# Variants of a minibinder against a bacterial isomerase

The target is 1-(5-phosphoribosyl)-5-[(5-phosphoribosylamino)methylideneamino] imidazole-4-carboxamide isomerase from unclassified Elusimicrobiota.

Target sequence: MIFIPAIDIRAGKCVMLTQGKIEKETIYSNDPVFMAKLWQAKGAKRLHVVDLDGAFRGTPQHSDCVAQIRAAYNGVIQLGGGIRDLKVVEQLIEKGIDKLILGTLMVYDPELTRKILKKHGKNIIGAIDIVKGKIAIGGWKEVTDRDAVEFVKELKGEGVQEIIVTDVTRDGTLEGPNLEDIKQIIKESGLVVYTSGGIGSMEDIKKIKALENEGLAGAIIGKALYNDAIKYEDLVALNK

Starting binder sequence: MKLYTEEEIRDKFDAFLQESGLGLNIDEMNQFKAELIANLRGLPSDGGKWTPDQLADAFFETMDVFMARKDAQ

The two are predicted to dock like this:
């Protein structure tokens, strides 16, 4: 399976969320391009890049930084944050970004989403959040009766090939119910499935790795790679 | 210049949380929203409405404090 390092961009820096405000910036890296080179050197085949300012403002805010990452990194780049219109999708594809992550747009403008998928579905990753097998829509305003498997099958029928699934269960604990819902989505959707969130240790990695036999394609890892709870070299060793 | 109500701010916040990958569960997201609204209400408003820059400042300040507290656990 593929372990995908995350790079978060805020004001053109790779950030880890840390104690305090601006004056307590992370000591790991202020240079997203350097972090992309580092992950490449460690053997990462794919990068998960998030434009945090873009996510907040609803349009890309760091296109120059993303272009520099593209120039420095040879593998697959998946990009999220502020990708909410067809022109943005086409501009980013033209700049060589392999996969574009749609999240909020799928919820509040399904008609535009279908238009994007019809034209560019092979370049799209659908990001979904679930609670106890149901889609969490409207930014957690409502846990819907909408079954997650039914929703992802609908996305597949519209041209989606890859999804990121995050289980955000209110009662979620270290063990258990999250993995069963992910297994069901893998089995029944026929999509390439990546998991995200809740990965803080090598124990969590062992649980995720067990889903490879169920067909899990990969996992996105953020904070745990930057605080040394997980070393990327140990993930590479697991795949051998 | 467009000013934003609390309801419109919740929609922007929901969009951000889904796209940002902060790794929050539902309870943490609701706590974050409550802290954001409390911080925003502490700022000067124009009839219960705020500018985009006030929103961004309140949002990222709340995020930094919230995530730092979560990491300290």
């Amino acid at each position: 399976m593929i372990f995908i390092p995350a790079i978060d961009i805020r004001a053109g820096k790779c950030v880890m969320l840390t104690q305090g405000k601006i004056e307590k910036e992370t000591i790991y890296s202020n240079d997203p391009v350097f972090m992309a080179k580092l992950w490449q050197a460690k053997g990462a085949k794919r990068l998960h890049v998030v434009d945090l300012d873009g996510a907040f403002r609803g349009t890309p805010q760091h296109s120059d930084c993303v272009a520099q990452i593209r120039a420095a990194y040879n593998g697959v780049i998946q990009l999220g944050g502020g990708i909410r219109d067809l022109k943005v999708v086409e501009q980013l594809i033209e700049k060589g970004i392999d996969k574009l992550i749609l999240g909020t747009l799928m919820v509040y403008d399904p008609e535009l989403t279908r238009k994007i998928l019809k034209k560019h579905g092979k370049n799209i990753i659908g990001a979904i959040d679930i609670v106890k097998g149901k889609i969490a829509i409207g930014g957690w305003k409502e846990v819907t009766d909408r079954d997650a498997v039914e929703f992802v099958k609908e996305l597949k029928g519209e041209g989606v090939q890859e999804i990121i699934v995050t289980d955000v269960t209110r009662d979620g604990t270290l063990e258990g119910p999250n993995l069963e819902d992910i297994k069901q989505i893998i089995k029944e959707s026929g999509l390439v499935v990546y998991t995200s969130g809740g990965i803080g240790s090598m124990e969590d990695i062992k649980k995720i790795k067990a889903l490879e036999n169920e067909g899990l394609a990969g996992a996105i890892i953020g904070k745990a790679l930057y605080n040394d709870a997980i070393k990327y070299e140990d993930l590479v060793a697991l795949n051998k | 210049m467009k000013l934003y109500t609390e309801e419109e701010i919740r929609d922007k916040f929901d969009a951000f949380l889904q796209e940002s990958g902060l790794g929050l569960n539902i309870d943490e997201m609701n706590q974050f929203k409550a802290e954001l609204i409390a911080n925003l209400r502490g700022l000067p408003s124009d009839g219960g409405k705020w500018t985009p820059d006030q929103l961004a400042d309140a949002f990222f300040e709340t995020m930094d404090v919230f995530m730092a507290r979560k990491d300290a656990q």

Every structure and binding effect described here is a computed prediction, not a measurement.

1. Carrying P52E, the complex is predicted to be far more stable than with the starting binder. Pro52, in binder helix 3, has no lasting contact with the target, whereas Glu52 forms a salt bridge with target Arg57. Elsewhere, binder Lys12 gains a hydrogen bond to the backbone of target Phe56, and binder Leu17 settles against target Trp140. Pairing opposite charges is the likeliest source of the gain. This design becomes the template, the best so far and the base for further changes.

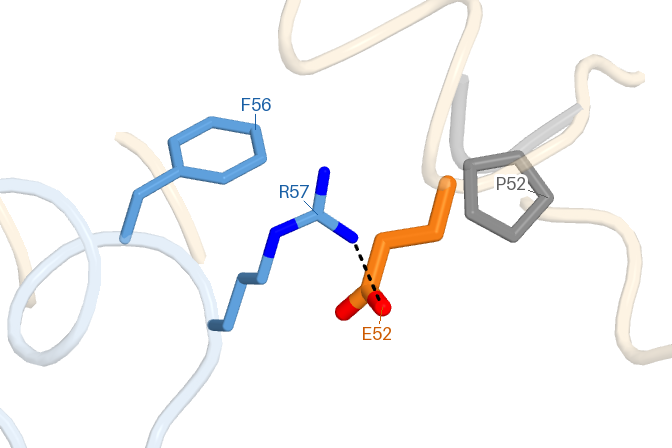
P52E near target Phe56 and Arg57, with the old side chain in gray, the new one in orange and target residues in blue. These views use one predicted model apiece and draw its polar contacts as dashes; the text follows the consensus of the predictions, so the two can differ.

2. With D14S, E19D and F59Y in place, the binder is predicted to underperform the template by a wide margin. Glu19, in binder helix 1, forms a salt bridge with target Arg84 and hydrogen bonds with target Thr104 and the Gly82 backbone. Asp19, one carbon shorter, holds only Thr104. Binder residue 14 shifts from target Gly139 to Gly138, while residue 59 stays on target Phe56. The acid's shorter reach is a plausible cause, though the changes cannot be separated.

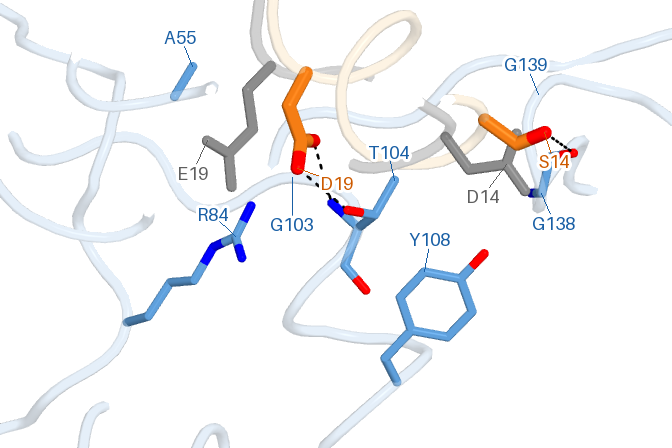
E19D and D14S, with target residues including Arg84, Thr104, Gly138 and Gly139.

3. The binder with L24I is expected to bind about as avidly as the template. Leu24 lies in a binder loop and only grazes target Val168, and Ile24 has no persistent partner. The backbone hydrogen bond between binder Ile26 and target Val168 also disappears, apparently at little cost. The side chain at 24 seems peripheral, and the template keeps its leucine.

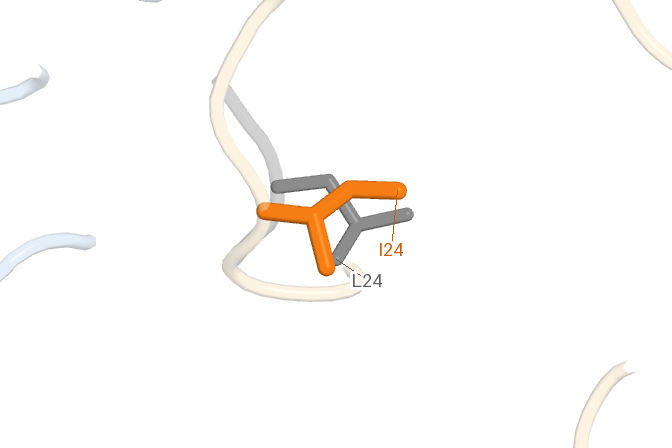
L24I, with no target residue near enough to be drawn.

4. For D14Y with M29A, the computed result is tighter binding. Binder Asp14, in helix 1, touches target Gly139, while the larger Tyr14 lies across target Gly138, Trp140 and Lys141. In binder helix 2, Ala29 keeps methionine's contact with Trp140 but gives up target Val168. The ring's broad surface may help, or the smaller residue may fit better beside Trp140. Both changes pass into the new template.

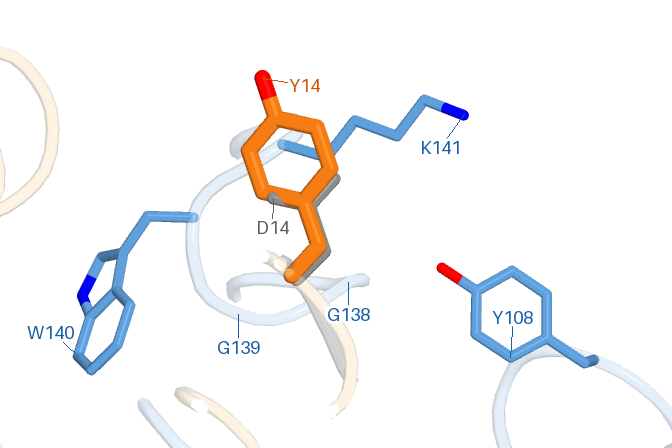
D14Y beside target Tyr108, Gly138, Gly139, Trp140 and Lys141.

5. The predicted effect of L17I on binding is roughly neutral. In binder helix 1, Ile17 rests on target Trp140 as leucine does and also reaches target Gly139, while binder Tyr14 loses touch with Trp140. Either hydrophobic shape seems adequate against the tryptophan ring. The template is unchanged.

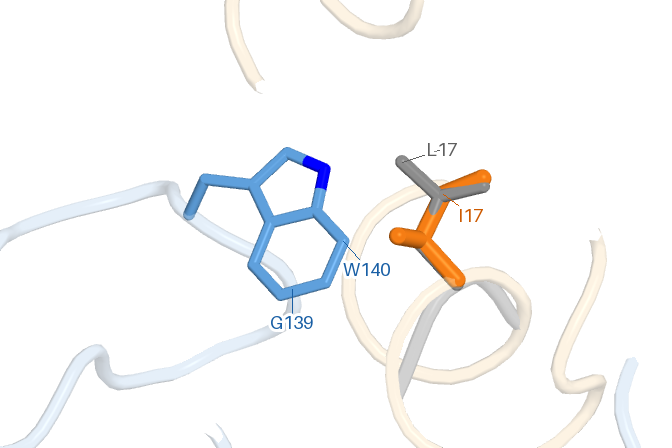
L17I next to target Gly139 and Trp140.

6. The design with A56V and F59S is predicted to bind far more weakly. Both positions are in binder helix 3 and touch target Phe56 before and after, with Val56 also reaching target Arg57. Serine offers that ring much less nonpolar surface than phenylalanine does, and a branched valine may crowd a spot where alanine fits. Either could explain the loss, and neither is kept.

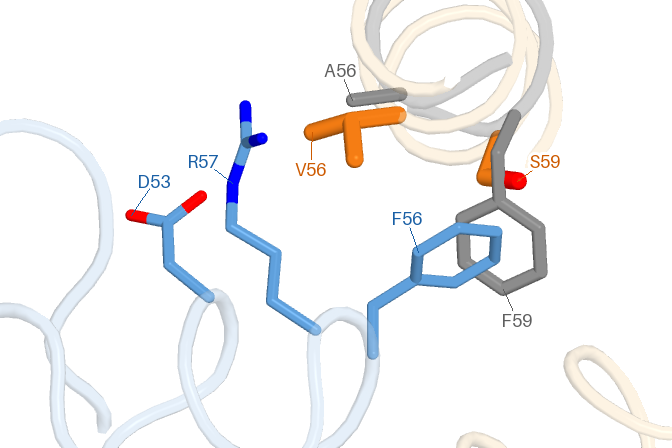
A56V and F59S with target Asp53, Phe56 and Arg57.

7. Carrying K12I and E52S, the modelled complex appears less stable than the template's. Ile12, in binder helix 1, still leans on target Phe56 but cannot make lysine's hydrogen bond to its backbone. Binder Ser52 replaces the salt bridge to target Arg57 with a hydrogen bond. Each change gives up a charged group engaged on the same stretch of target, so both may contribute. The template keeps Lys12 and Glu52.

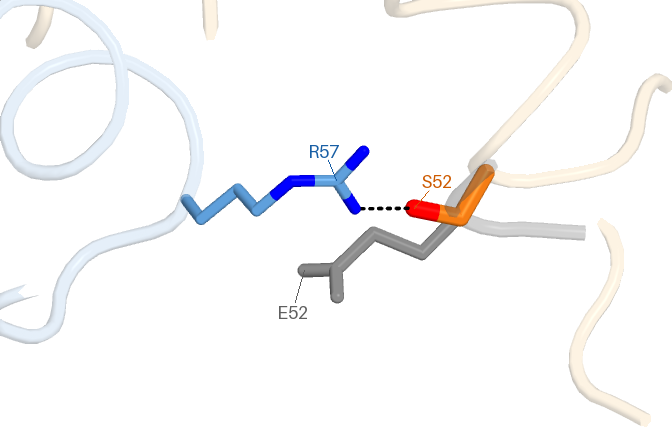
E52S beside target Arg57.

8. With A29F and D53W in place, the binder is predicted to fall far short of the template. In the template, binder Ala29 sits against target Trp140, and binder Asp53, in helix 3, forms a salt bridge with target Arg57. The new design cannot be placed reliably on the target, so its contacts are unknown. Too much bulk and the loss of a charge pair are possible reasons. Both changes are dropped.

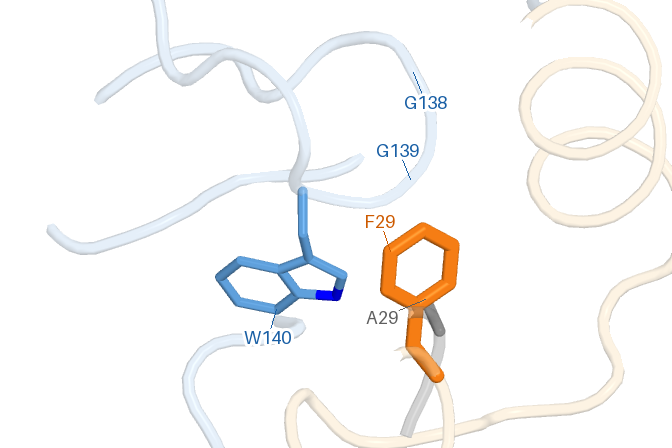
A29F with target Gly138, Gly139 and Trp140.

9. The binder with E19S is expected to bind far less avidly than the template. Ser19 touches target Ala55 but loses the salt bridge to target Arg84 and the hydrogen bonds to target Gly82 and Thr104. Nearby, the backbone of binder Ala15 also lets go of Thr104. This change comes alone, so the loss traces to position 19. Together with design 2, it suggests that the site needs glutamate's length as well as its charge. Glu19 stays.

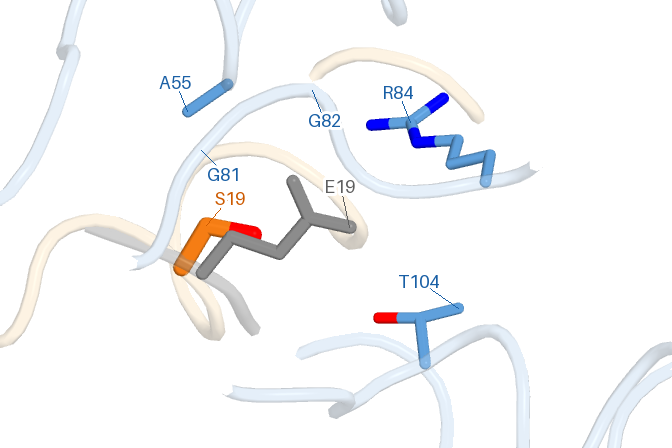
E19S among target Ala55, Gly81, Gly82, Arg84 and Thr104.

10. For D27G with A56K, the computed result is much weaker binding. Asp27, in binder helix 2, only brushes target Arg170, and glycine loses even that. Binder Lys56 stays on target Phe56 and gains a salt bridge with target Asp53, but it brings a positive charge close to target Arg57. Repulsion may outweigh the new pairing, and glycine may also loosen its helix. Neither change is carried forward.

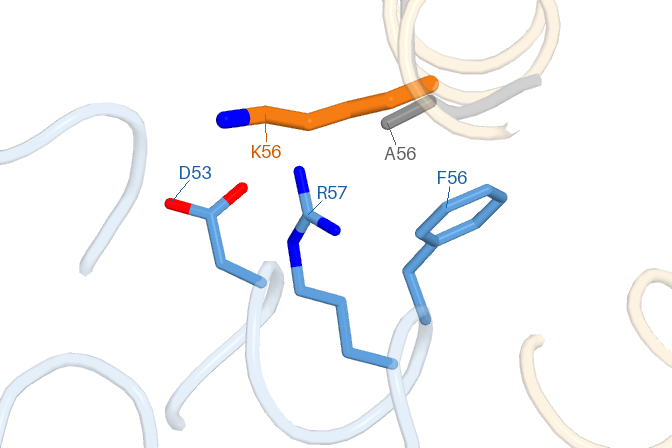
A56K near target Asp53, Phe56 and Arg57.

11. The predicted effect of L17A and F59Y on binding is strongly negative. Binder Ala17 still touches target Trp140, and binder Tyr59 still touches target Phe56, so the direct contacts explain little. Alanine presumably covers less of the tryptophan, and tyrosine's hydroxyl may be awkward in a nonpolar patch. As in design 2, F59Y has company, which leaves its share uncertain. The template stands.

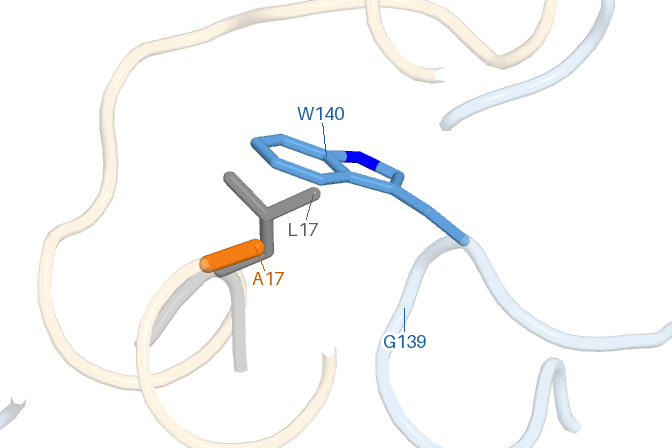
L17A beside target Gly139 and Trp140.

12. The design with D11E is predicted to bind about as well as the template. Aspartate and glutamate at this position in binder helix 1 both form a salt bridge with target Lys141. A flexible lysine can probably adjust to either length, unlike the cluster of groups around binder Glu19. Asp11 is retained.

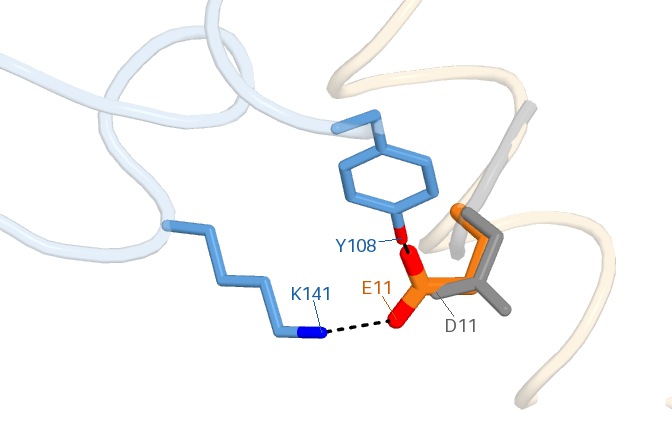
D11E with target Tyr108 and Lys141.

13. Carrying L17S and F59V, the complex is predicted to be less stable than the template's. Binder Ser17 no longer holds target Trp140, although binder Phe13 now meets that ring. Binder Val59 remains on target Phe56 with a smaller side chain. Thinner hydrophobic cover over both aromatic residues is a reasonable explanation, perhaps partly offset by Phe13. The changes are set aside.

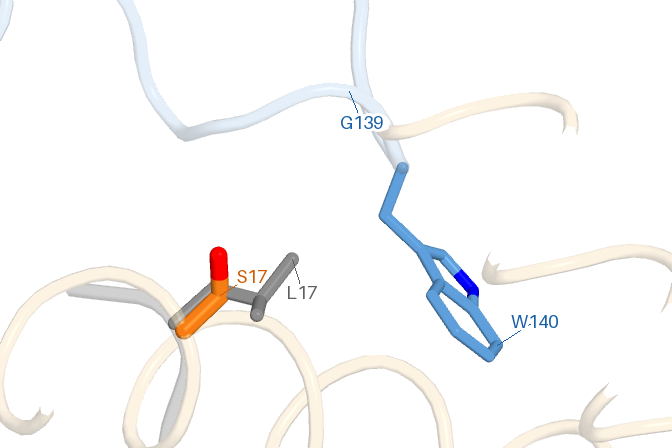
L17S near target Gly139 and Trp140.

14. With D27E and A56R in place, the binder is predicted to underperform the template. Binder Glu27 finds no steady partner. Binder Arg56 pairs with target Asp53, as lysine does in design 10, but lies close to the like charges of target Arg10 and Arg57. Binder Phe60 also shifts from target Phe56 to target Asp53. A long positive side chain again seems a poor match for these surroundings, though it is not tested alone. The template is unchanged.

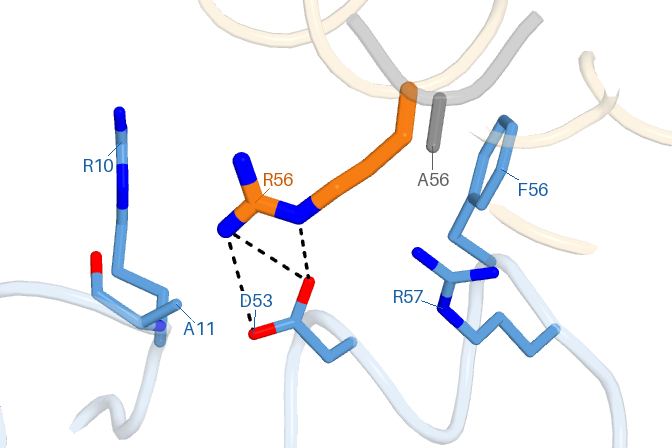
A56R with target residues including Arg10, Asp53, Phe56 and Arg57.

15. The binder with Y14F and L17M is expected to bind about as avidly as the template. Binder Phe14 keeps tyrosine's contacts with target Gly138, Trp140 and Lys141 and adds Gly139, while binder Met17 takes leucine's place on Trp140. This suggests that the hydroxyl at 14 is dispensable and that 17 accepts various medium-sized hydrophobic residues. Neither change is adopted.

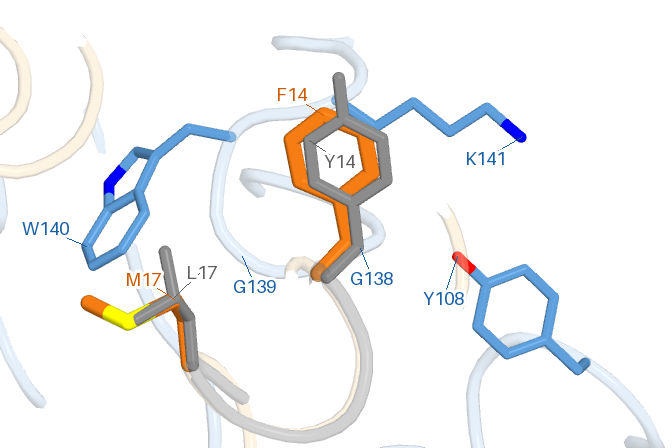
Y14F and L17M beside target Tyr108, Gly138, Gly139, Trp140 and Lys141.

16. For Y14D, L17I and Q18H together, the computed result is weaker binding. Binder Asp14 trades contact with target Trp140 for a salt bridge with target Lys141, and Ile17 sits as in design 5. Gln18, in binder helix 1, hydrogen bonds to the backbone of target Gly138 and Gly139, whereas His18 turns to target Asp129 and the Ala127 backbone. Since L17I alone is about neutral, suspicion falls on the other changes or their combination. The template stays.

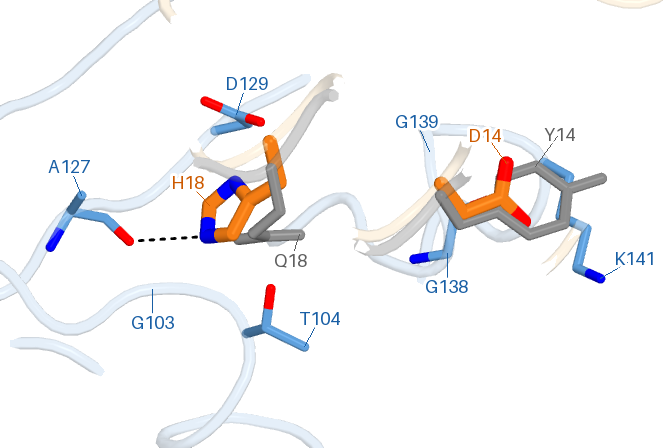
Q18H and Y14D, with target residues including Ala127, Asp129, Gly138, Gly139 and Lys141.

17. The predicted effect of Y14D, L36F and L55A on binding is positive. Binder Asp14 forms a salt bridge with target Lys141 and a backbone hydrogen bond with target Gly139. Leu36, in binder helix 2, has no regular target contact, but Phe36 reaches target Phe56. In binder helix 3, Ala55 still touches that ring and may make room for Phe36, though no change can be credited alone. Asp14 is evidently tolerated here, which hints that Q18H is the trouble in design 16. All three changes are kept.

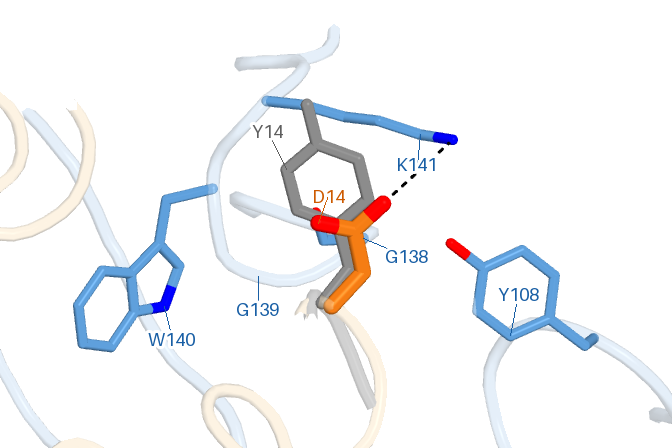
Y14D near target Tyr108, Gly138, Gly139, Trp140 and Lys141.

Design 17 is the best overall and is predicted to bind far better than the start, with a confidently modelled interface. It differs from the start by P52E, M29A, L36F and L55A, since position 14 has returned to aspartate.

Final binder sequence: MKLYTEEEIRDKFDAFLQESGLGLNIDEANQFKAEFIANLRGLPSDGGKWTEDQAADAFFETMDVFMARKDAQ

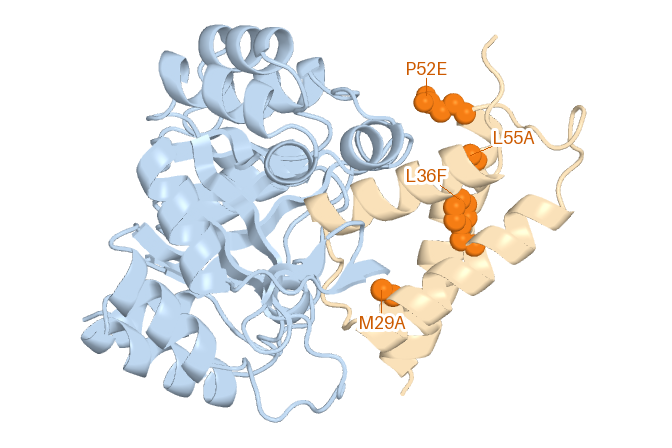
The whole final complex, with the target in pale blue, the binder in pale orange and side chains that differ from the start as orange spheres.

Against this target, the predictions favor acids placed within reach of its basic residues. The clearest cases, each tested alone, are binder Glu19 at target Arg84, Gly82 and Thr104, and binder Glu52 at target Arg57. In the final model, binder Asp14, Asp27, Asp53, Asp64 and Asp71 also pair with target Lys141, Arg170, Arg57, Arg10 and Lys223, respectively.

They also favor a hydrophobic pocket around target Phe56, built from binder Phe16, Phe36, Phe59 and Phe60 with small alanines at 55 and 56. Along target Gly138 to Lys141, the better designs have leucine or a similar residue at binder position 17, glutamine at 18 and alanine at 29, while 14 can be aspartate or aromatic.

The change most clearly disfavored is replacing binder Glu19 with a short side chain. Designs also lose predicted binding when they replace Phe59, shrink Leu17, put a larger or positive residue at 56, remove the charges at 12 and 52, or add bulky rings at 29 and 53, although those warnings all come from combined changes.